Target: protein S100-Z-like from Pseudophryne corroboree, possibly one domain of it: MPTQLETALEEMIAVFYEFSKQEGNQNLLTKGELQKLLQEELKLPEWTQKDPSYVDIILKTVDENKDGQVSFEEYAKLVSRLIQSYHDFNQ
Starting design, an antibody Fv, with VH and VL each numbered sequentially: VH: EVQLVESGGGLVQPGGSLRLSCAASGFTFSSYYMHWVRQAPGKGLEWVAYIWAEFGTTSYADSVKGRFTISADTSKNTAYLQMNSLRAEDTAVYYCARDKYSFLGSAILAYWGQGTLVTVSS VL: DIQMTQSPSSLSASVGDRVTITCRASQSISDFLAWYQQKPGKAPKLLIYSANKLQSGVPSRFSGSGSGTDFTLTISSLQPEDFATYYCQQGNILPPTFGQGTKVEIK

Backbone model:
Amino acid sequence: MPTQLETALEEMIAVFYEFSKQEGNQNLLTKGELQKLLQEELKLPEWTQKDPSYVDIILKTVDENKDGQVSFEEYAKLVSRLIQSYHDFNQ
Amino acid sequence: EVQLVESGGGLVQPGGSLRLSCAASGFTFSSYYMHWVRQAPGKGLEWVAYIWAEFGTTSYADSVKGRFTISADTSKNTAYLQMNSLRAEDTAVYYCARDKYSFLGSAILAYWGQGTLVTVSS
Amino acid sequence: DIQMTQSPSSLSASVGDRVTITCRASQSISDFLAWYQQKPGKAPKLLIYSANKLQSGVPSRFSGSGSGTDFTLTISSLQPEDFATYYCQQGNILPPTFGQGTKVEIK
């Protein structure tokens, strides 16, 4: 049986490919696939979901080669940033 | 510990200008949405604006658009509210507040300063 | 804008009473609802976020419930320090909007 951490890691990996396989290169997230991932996998208020600049900001944060697409390595950096956000280091 | 300290309030005539400051400490300033919320004497709370300093993104309430400008100086860990063309209905205590989560805009106002009073009167 | 309507506007209660305050949104806000406590001359203090989650450092006698349009703040046993004004606030759609407040007074 996988441990709790192993299960969480496997699920995070699966989420990436669930969205990246929909269009184009199945190993990369397009901007549209990233937007769908954020909308479907995070419980965000409508004002962030509907702000087109929010997805562009996320891309600027993780898209190191600026090709407008997100590799798994870049996605892992996004996940790290999300973990920090939910951890709330100021508590 | 998270601390927010507002300053710059005072008495001003209609049509005048003031700049409010919100000095922040105890967290990575640029990573959080910072909000301004105001409260007219004896009244409820009204959201005014936010800024996300890392990316310079802003939003304003319709009642202040075109007259107020929110900005930030990350080197000073300070947010600003420039208020122009002030009206009597802008009279309020102005609070700055930090969003709960870094990186994510939630509009959950987890930490507040003490407020600074702006009085617009002839 | 989303209108937030609190009920009642004020109430009188004794120490030890169970107090319930309601908040209704003019359209669905999912669970993007926060509750704040404000004492005279002080800034608001976050109590509850995401409709039912207790902010760190807030006593467990405070609880929230609801989803969609109808929300409730409950104080299970009112304490002397709980006499204050309470505000609900939606954070789903810009601008974030607040209820008009509920003043809780000592009987």

All structures here are models, and every outcome is a computed shift in binding that nobody has measured.

## Design 1: VL Gly91 to Asn

The substitution was VL Gly91 to Asn in CDR-L3, and predicted affinity stayed about level, so the starting design remained the reference. Gly91 had used its backbone to hydrogen-bond target Trp47, and Asn91 kept that bond. The new side chain made no listed contact of its own. Small gains appeared in VH, where Tyr32 hydrogen-bonded target Asp88 and both Lys100 and Tyr101 packed against target Phe89. The likely reason for the flat result is that the contact at this position never depended on a side chain.

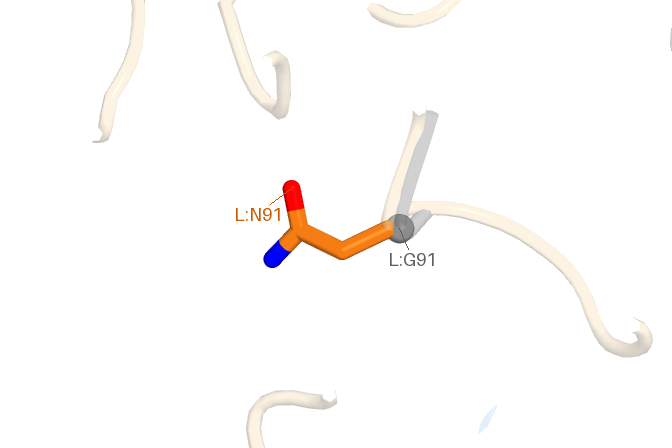
VL Gly91 to Asn, with the old side chain in gray and the new one in orange; no target residue, which would be blue, lies close enough to be drawn. The close-ups each come from a single predicted structure, whose polar contacts are dashed; the text goes by what most predictions agree on, which may be fewer bonds.

## Design 2: VH Phe103 to Asp

VH Phe103, in CDR-H3, became Asp, and computed binding was roughly unchanged; the reference stayed as it was. Phe103 had lain against target Ile58, Thr61, Leu78, Arg81 and Leu82, a mostly greasy patch on the helices. Asp103 gave up that packing, but formed a salt bridge with target Arg81 and a backbone hydrogen bond to target Tyr54. VH Ser102 also gained a hydrogen bond to target Ser85. The new charge pairing may have offset the lost hydrophobic contact.

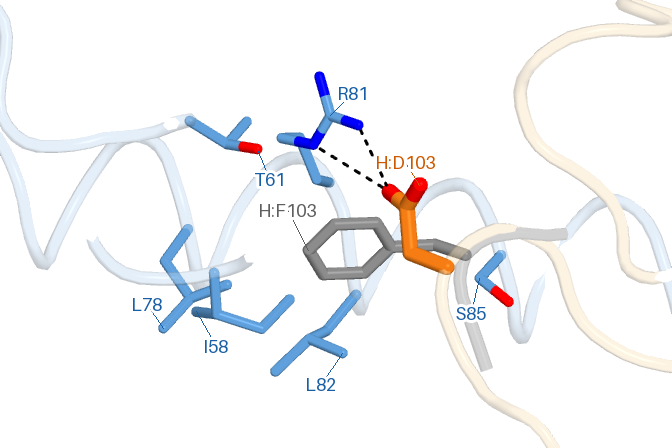
VH Phe103 to Asp, beside target Ile58, Thr61, Leu78, Arg81, Leu82 and Ser85.

## Design 3: VH Leu104 to Asp

With the single substitution VH Leu104 to Asp, also in CDR-H3, predicted affinity decreased, and the reference was kept. Leu104 had packed on target Leu82 and Tyr86. Asp104 made only glancing contact with target Leu44, Pro45, Thr48 and Tyr54. VH Ala107 lost its packing on target Trp47, and VL Gly91 lost its backbone hydrogen bond to the same residue, while VH Gly105 gained one. A charged side chain probably could not replace leucine's hydrophobic contact, and here no salt bridge formed in exchange.

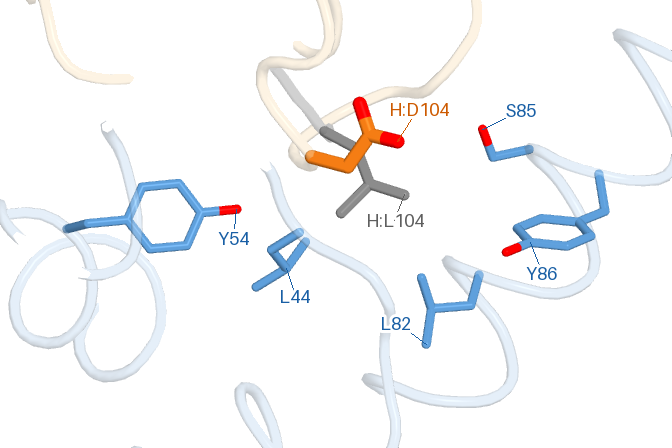
VH Leu104 to Asp, with target Leu44, Tyr54, Leu82, Ser85 and Tyr86.

## Design 4: VH Gly26 to Arg with VL Phe32 to Gly

This design combined VH Gly26 to Arg, in CDR-H1, with VL Phe32 to Gly, in CDR-L1. Computed binding went down and the reference did not change. Gly26 had only brushed target Asn90, and Arg26 found no lasting contact at all. Phe32 had packed on target Lys43, Leu44 and Pro45, and Gly32 left that loop untouched. VH Ala107 also came away from target Trp47, though VH Leu104 picked up target Leu44. Loss of the aromatic ring is the more visible change, but the pair cannot show which substitution was responsible.

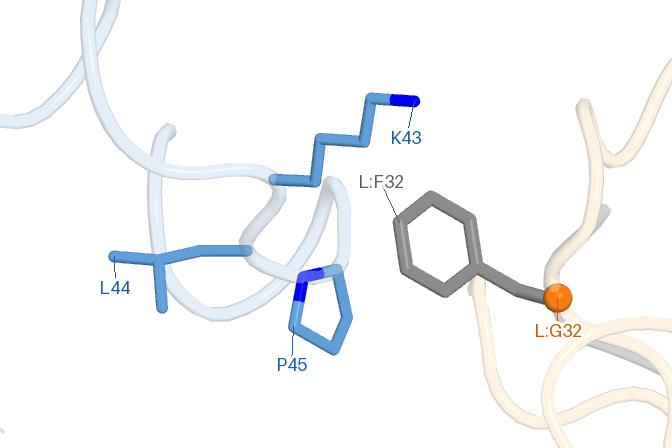
VL Phe32 to Gly, near target Lys43, Leu44 and Pro45.

## Design 5: VH Phe103 to Val with VH Ala107 to Arg

Two CDR-H3 substitutions, VH Phe103 to Val and VH Ala107 to Arg, were made together, and predicted affinity fell; the reference held. Val103 kept only target Arg81 from the five residues that Phe103 had covered, as expected of a smaller side chain. Arg107 still packed on target Trp47, as Ala107 had. Around it, however, VH Tyr33 and Tyr50 both lost their packing on Trp47, and VL Gly91 lost its backbone hydrogen bond there. The shares of the two substitutions remain unresolved.

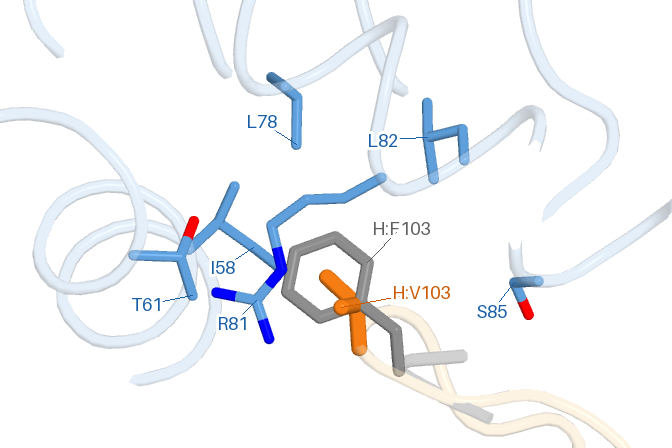
VH Phe103 to Val, with target Ile58, Thr61, Leu78, Arg81, Leu82 and Ser85.

## Design 6: VL Ser30 to Ala with VL Gln55 to Gly

VL Ser30 to Ala, in CDR-L1, was paired with VL Gln55 to Gly, in CDR-L2. Computed binding barely moved, leaving the reference in place. Ser30 had made only marginal contact with target Lys43, and Ala30 made none that lasted. Position 55 did not engage the target before or after. The one gain was a backbone hydrogen bond from VH Gly105 to target Thr48. Both positions seem to sit at or beyond the edge of the interface, which would explain the small effect.

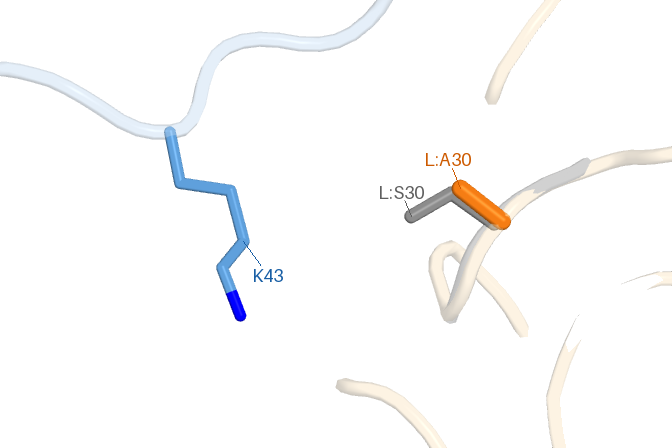
VL Ser30 to Ala, with target Lys43.

## Design 7: VL Asn92 to His

In CDR-L3, VL Asn92 became His. Predicted affinity was about the same, and the reference was retained. Asn92 had bonded backbone to backbone with target Glu46 and Trp47, and its side chain had reached the backbone of Glu46. His92 preserved all of these bonds and added packing on target Pro45 and Glu46. VH Lys100 also packed on target Phe89. Histidine, another polar side chain, could evidently do the same job in the model, but the extra packing brought no clear computed benefit.

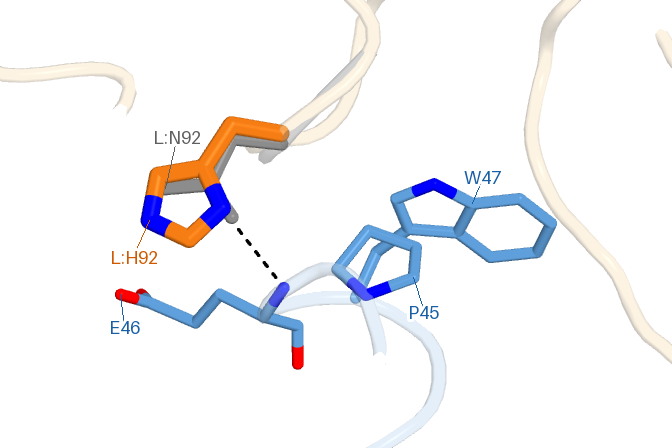
VL Asn92 to His, beside target Pro45, Glu46 and Trp47.

## Design 8: VH Thr57 to Gly with VL Asn92 to Arg

Here VH Thr57 to Gly, in CDR-H2, accompanied VL Asn92 to Arg, in CDR-L3. Computed binding went down by a large margin, and the reference stood. Thr57 had grazed target Ile57, while Gly57 had no steady contact. Arg92 kept the backbone-to-backbone bonds to target Glu46 and Trp47 and gained a salt bridge with Glu46, but its side chain no longer bonded to the Glu46 backbone. The contacts do not account for so large a drop, nor do they say which substitution caused it.

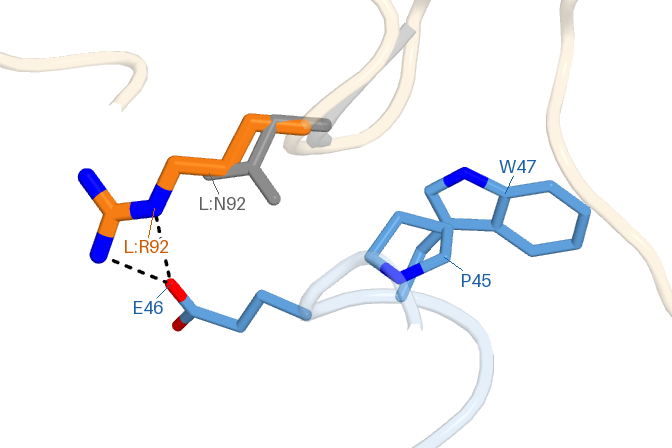
VL Asn92 to Arg, beside target Pro45, Glu46 and Trp47.

## Design 9: VH Ser106 to Asp with VL Phe32 to Asp

VH Ser106 to Asp, in CDR-H3, was joined by VL Phe32 to Asp, in CDR-L1, and predicted affinity dropped steeply. The reference was unchanged. Asp106 packed on target Pro45, where Ser106 had hardly made contact. Asp32 kept only a faint touch on Pro45 and lost the packing on target Lys43 and Leu44. Elsewhere, VH Leu104 moved from target Leu82 and Tyr86 to Leu44, and the VL Asn92 side chain lost its bond to the Glu46 backbone. Removing the aromatic ring probably hurt, although the two effects cannot be separated.

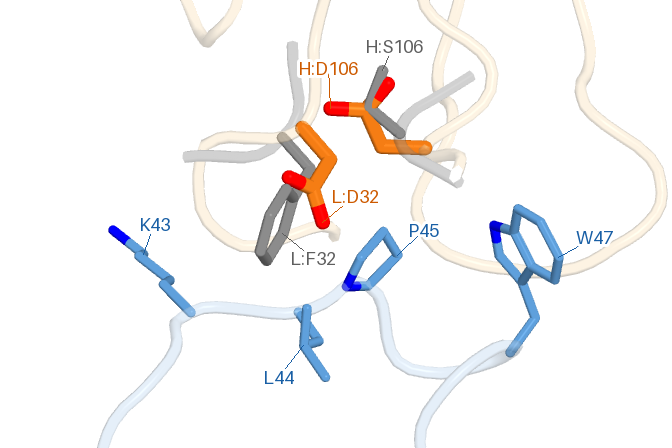
VL Phe32 to Asp and VH Ser106 to Asp, with target Lys43, Leu44, Pro45 and Trp47.

## Design 10: VH Tyr33 to Leu with VL Phe32 to Arg

VH Tyr33 to Leu, in CDR-H1, and VL Phe32 to Arg, in CDR-L1, together lowered computed binding, so the reference remained. Leu33 had only slight contact with target Trp47, on which Tyr33 had packed. Arg32 still packed on target Pro45 and bonded to the backbone of Lys43, but lost Leu44. The neighboring salt bridge between VL Asp31 and target Lys43 disappeared, as did the packing of VH Ala107 on Trp47. Placing a positive charge near Lys43 may have been unfavorable, but the Tyr33 change could have contributed equally.

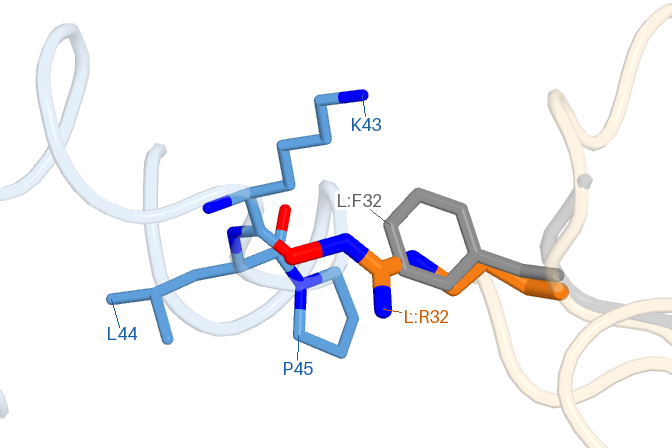
VL Phe32 to Arg, with target Lys43, Leu44 and Pro45.

## Design 11: VH Tyr50 to Ile with VL Leu94 to Trp

This design carried VH Tyr50 to Ile, in CDR-H2, and VL Leu94 to Trp, in CDR-L3; predicted affinity was nearly flat and the reference stayed put. Ile50 lost the packing Tyr50 had made on target Trp47, while Trp94 still packed there, as Leu94 had. VH Tyr33 and Ala107 also left Trp47. In return, VH Thr57 packed on target Ile57, and the Leu104 backbone bonded to target Tyr54. These gains and losses may have roughly cancelled.

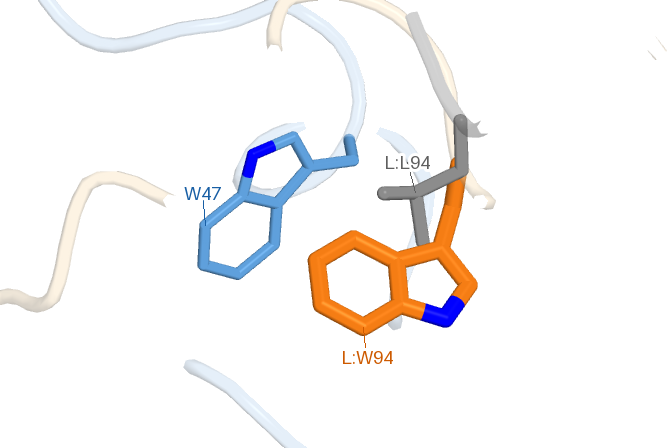
VL Leu94 to Trp, facing target Trp47.

## Design 12: VH Thr57 to Arg

VH Thr57, in CDR-H2, was replaced by Arg, with little change in computed binding and none in the reference. Thr57 had scarcely met target Ile57. Arg57 packed on it and formed a salt bridge with target Asp51, a sensible pairing of opposite charges. Even so, the added contacts did not bring a clear predicted gain, and the contact record does not explain why.

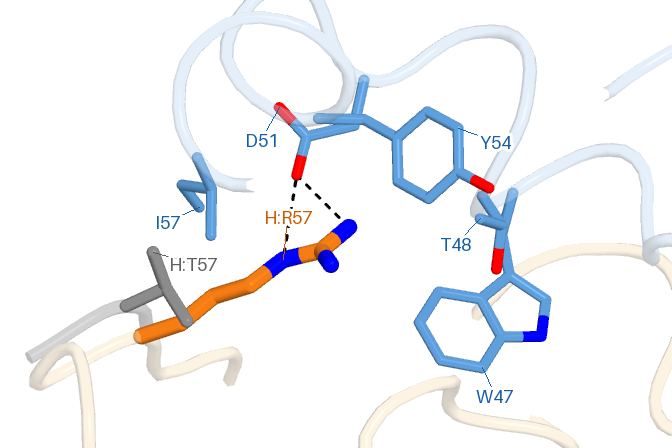
VH Thr57 to Arg, with target Trp47, Thr48, Asp51, Tyr54 and Ile57.

## Design 13: VH Phe55 to Val

VH Phe55, in CDR-H2, became Val. Predicted affinity increased, and this design became the new reference. Both side chains packed on target Ile57, so the hydrophobic character of the contact survived. Nearby, VH Thr57 now packed on Ile57 too. Farther away, VH Tyr32 hydrogen-bonded target Asp88, and the VH Lys100 side chain bonded to the backbone of target Phe89. The smaller valine may have left more room for Thr57 against the same helix residue.

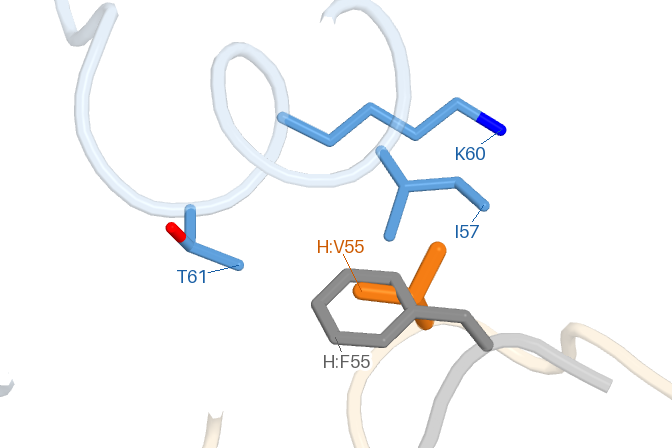
VH Phe55 to Val, with target Ile57, Lys60 and Thr61.

## Design 14: VL Tyr49 to Trp

Against the reference with Val55, VL Tyr49 to Trp, a framework substitution, left computed binding about where it was, and it was not carried forward. Tyr49 and Trp49 both packed on target Phe89, one aromatic side chain standing in for another. VH Lys100 lost its bond to the Phe89 backbone, and VH Tyr101 lost packing on target Ser85 and Tyr86. The larger ring system thus brought no evident advantage.

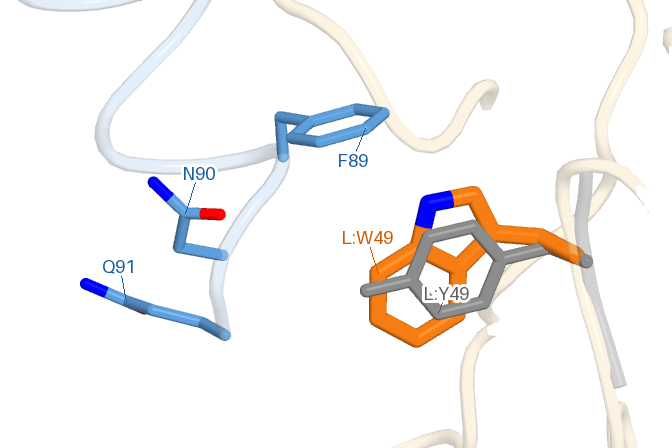
VL Tyr49 to Trp, with target Phe89, Asn90 and Gln91.

## Design 15: VH Ser106 to Asn

VH Ser106 to Asn, in CDR-H3, also gave roughly unchanged predicted affinity; the reference with Val55 continued. Ser106 had just touched target Trp47, whereas Asn106 packed on target Pro45. Against that gain, VH Lys100 lost its bond to the backbone of target Gln91, and VH Tyr101 lost its packing on target Ser85 and Tyr86. The local gain and distant losses may have balanced out.

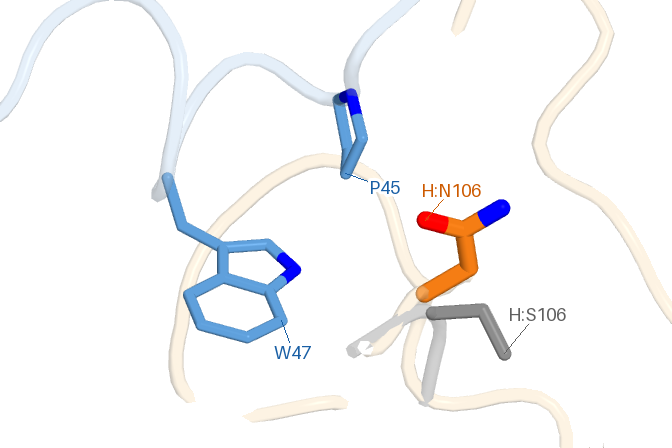
VH Ser106 to Asn, with target Pro45 and Trp47.

## Design 16: VH Tyr50 to Phe with VH Ala107 to Phe

VH Tyr50 to Phe, in CDR-H2, and VH Ala107 to Phe, in CDR-H3, were introduced together. Computed binding went up, and the design replaced the reference. Phe50 kept the packing of Tyr50 on target Trp47, and Phe107 packed firmly where Ala107 had made only light contact. This came despite the loss of Lys100 bonds to the backbones of target Phe89 and Gln91, and of a Ser102 bond to target Asp88. More aromatic surface against Trp47 plausibly helped, though the pair was not separated.

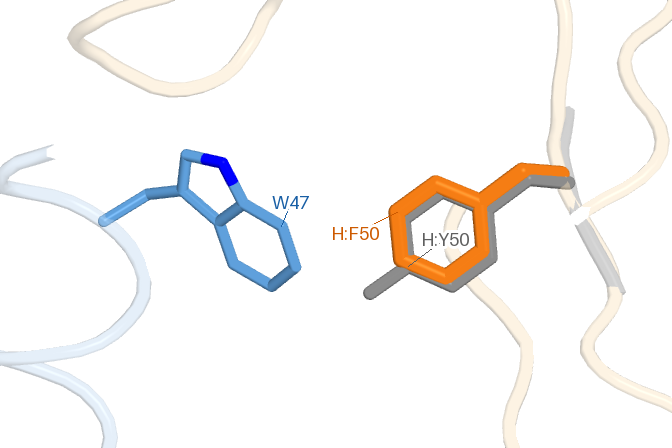
VH Tyr50 to Phe, facing target Trp47.

## Design 17: VH Thr57 to Asn

With VH Thr57 to Asn, in CDR-H2, predicted affinity held about steady, and the reference with Val55, Phe50 and Phe107 was kept. Thr57 had packed on target Ile57, and Asn57 did the same. No other contact was listed as changing. Swapping one small polar side chain for another seems to have preserved what this position offered.

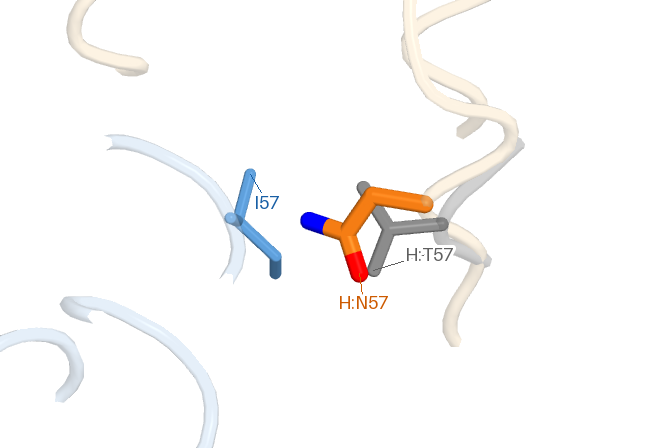
VH Thr57 to Asn, beside target Ile57.

## Design 18: VH Tyr101 to Gln with VL Phe32 to Tyr

VH Tyr101 to Gln, in CDR-H3, was combined with VL Phe32 to Tyr, in CDR-L1. Predicted affinity increased, and this design became the reference. Tyr101 had skimmed target Ser85 and Asp88; Gln101 hydrogen-bonded Ser85 and packed on it and Phe89. Tyr32 kept the packing on target Lys43, Leu44 and Pro45, adding hydrogen bonds to Lys43 and to the Leu44 backbone. VH Phe50 lost its packing on target Trp47. Tyrosine's combination of an aromatic ring and a polar group suits the contacts gained, but the credit cannot be divided between the two substitutions.

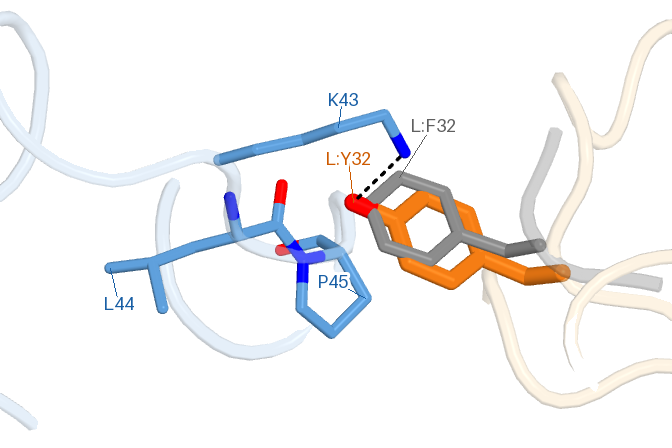
VL Phe32 to Tyr, with target Lys43, Leu44 and Pro45.

The best design overall was this last one, carrying VH Phe50, Val55, Gln101 and Phe107 and VL Tyr32. Its computed binding was far better than that of the starting design.

Final design, VH and VL: VH: EVQLVESGGGLVQPGGSLRLSCAASGFTFSSYYMHWVRQAPGKGLEWVAFIWAEVGTTSYADSVKGRFTISADTSKNTAYLQMNSLRAEDTAVYYCARDKQSFLGSFILAYWGQGTLVTVSS VL: DIQMTQSPSSLSASVGDRVTITCRASQSISDYLAWYQQKPGKAPKLLIYSANKLQSGVPSRFSGSGSGTDFTLTISSLQPEDFATYYCQQGNILPPTFGQGTKVEIK

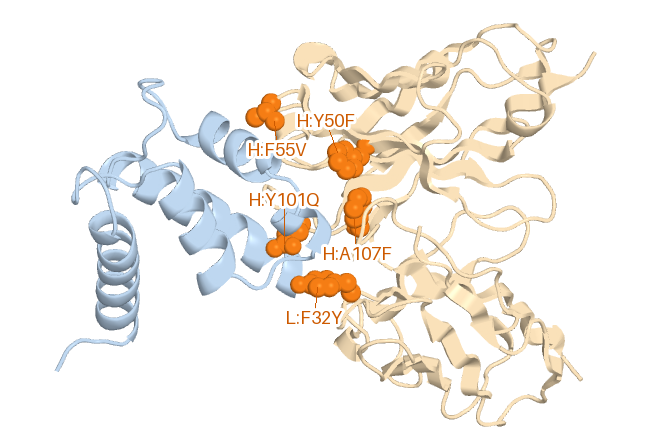
The whole final complex, with the target in pale blue, the binder in pale orange and the side chains that differ from the start as orange spheres.

## What this target wants from a binder

The predictions favor a hydrophobic CDR-H3 core against the target helices. VH Leu104 is the clearest case: Asp there, tested alone, lowered computed binding. Phe103 covers the widest patch, yet Asp103 came out about even, so its packing looks replaceable when a salt bridge to target Arg81 forms. Val103 appeared only in a weaker pair.

Around target Trp47, they favor aromatic side chains at VH 33 and 107, with the caveat that both were varied only in pairs. Position 50 is less certain, since Ile50 was tolerated alongside VL Trp94 and Phe50 ended without that contact.

At VL 32, facing target Lys43, Leu44 and Pro45, an aromatic side chain is favored, ideally one with a polar group, such as Tyr. Gly, Asp and Arg all appeared in designs predicted to be weaker, though always with a partner substitution.

At VH 55, a compact hydrophobic side chain is favored: Val beat Phe on its own. VH 57 accepted Arg or Asn without clear gain. At VH 101, Gln is promising for reaching target Ser85 and Phe89, but is likewise unproven alone.

VL Asn92 is worth keeping for its bonds to target Glu46 and Trp47; His was tolerated, while Arg featured in a sharply weaker pair. The salt bridges from VH Glu54 to target Arg81 and from VL Asp31 to target Lys43 are sensible to preserve, although neither residue was itself varied.

What to avoid, on these predictions, is a charge in place of Leu104 or the loss of the aromatic ring at VL 32. Nor should an added contact be taken as a gain in itself: new salt bridges at VH 57 and VL 92 brought no predicted improvement.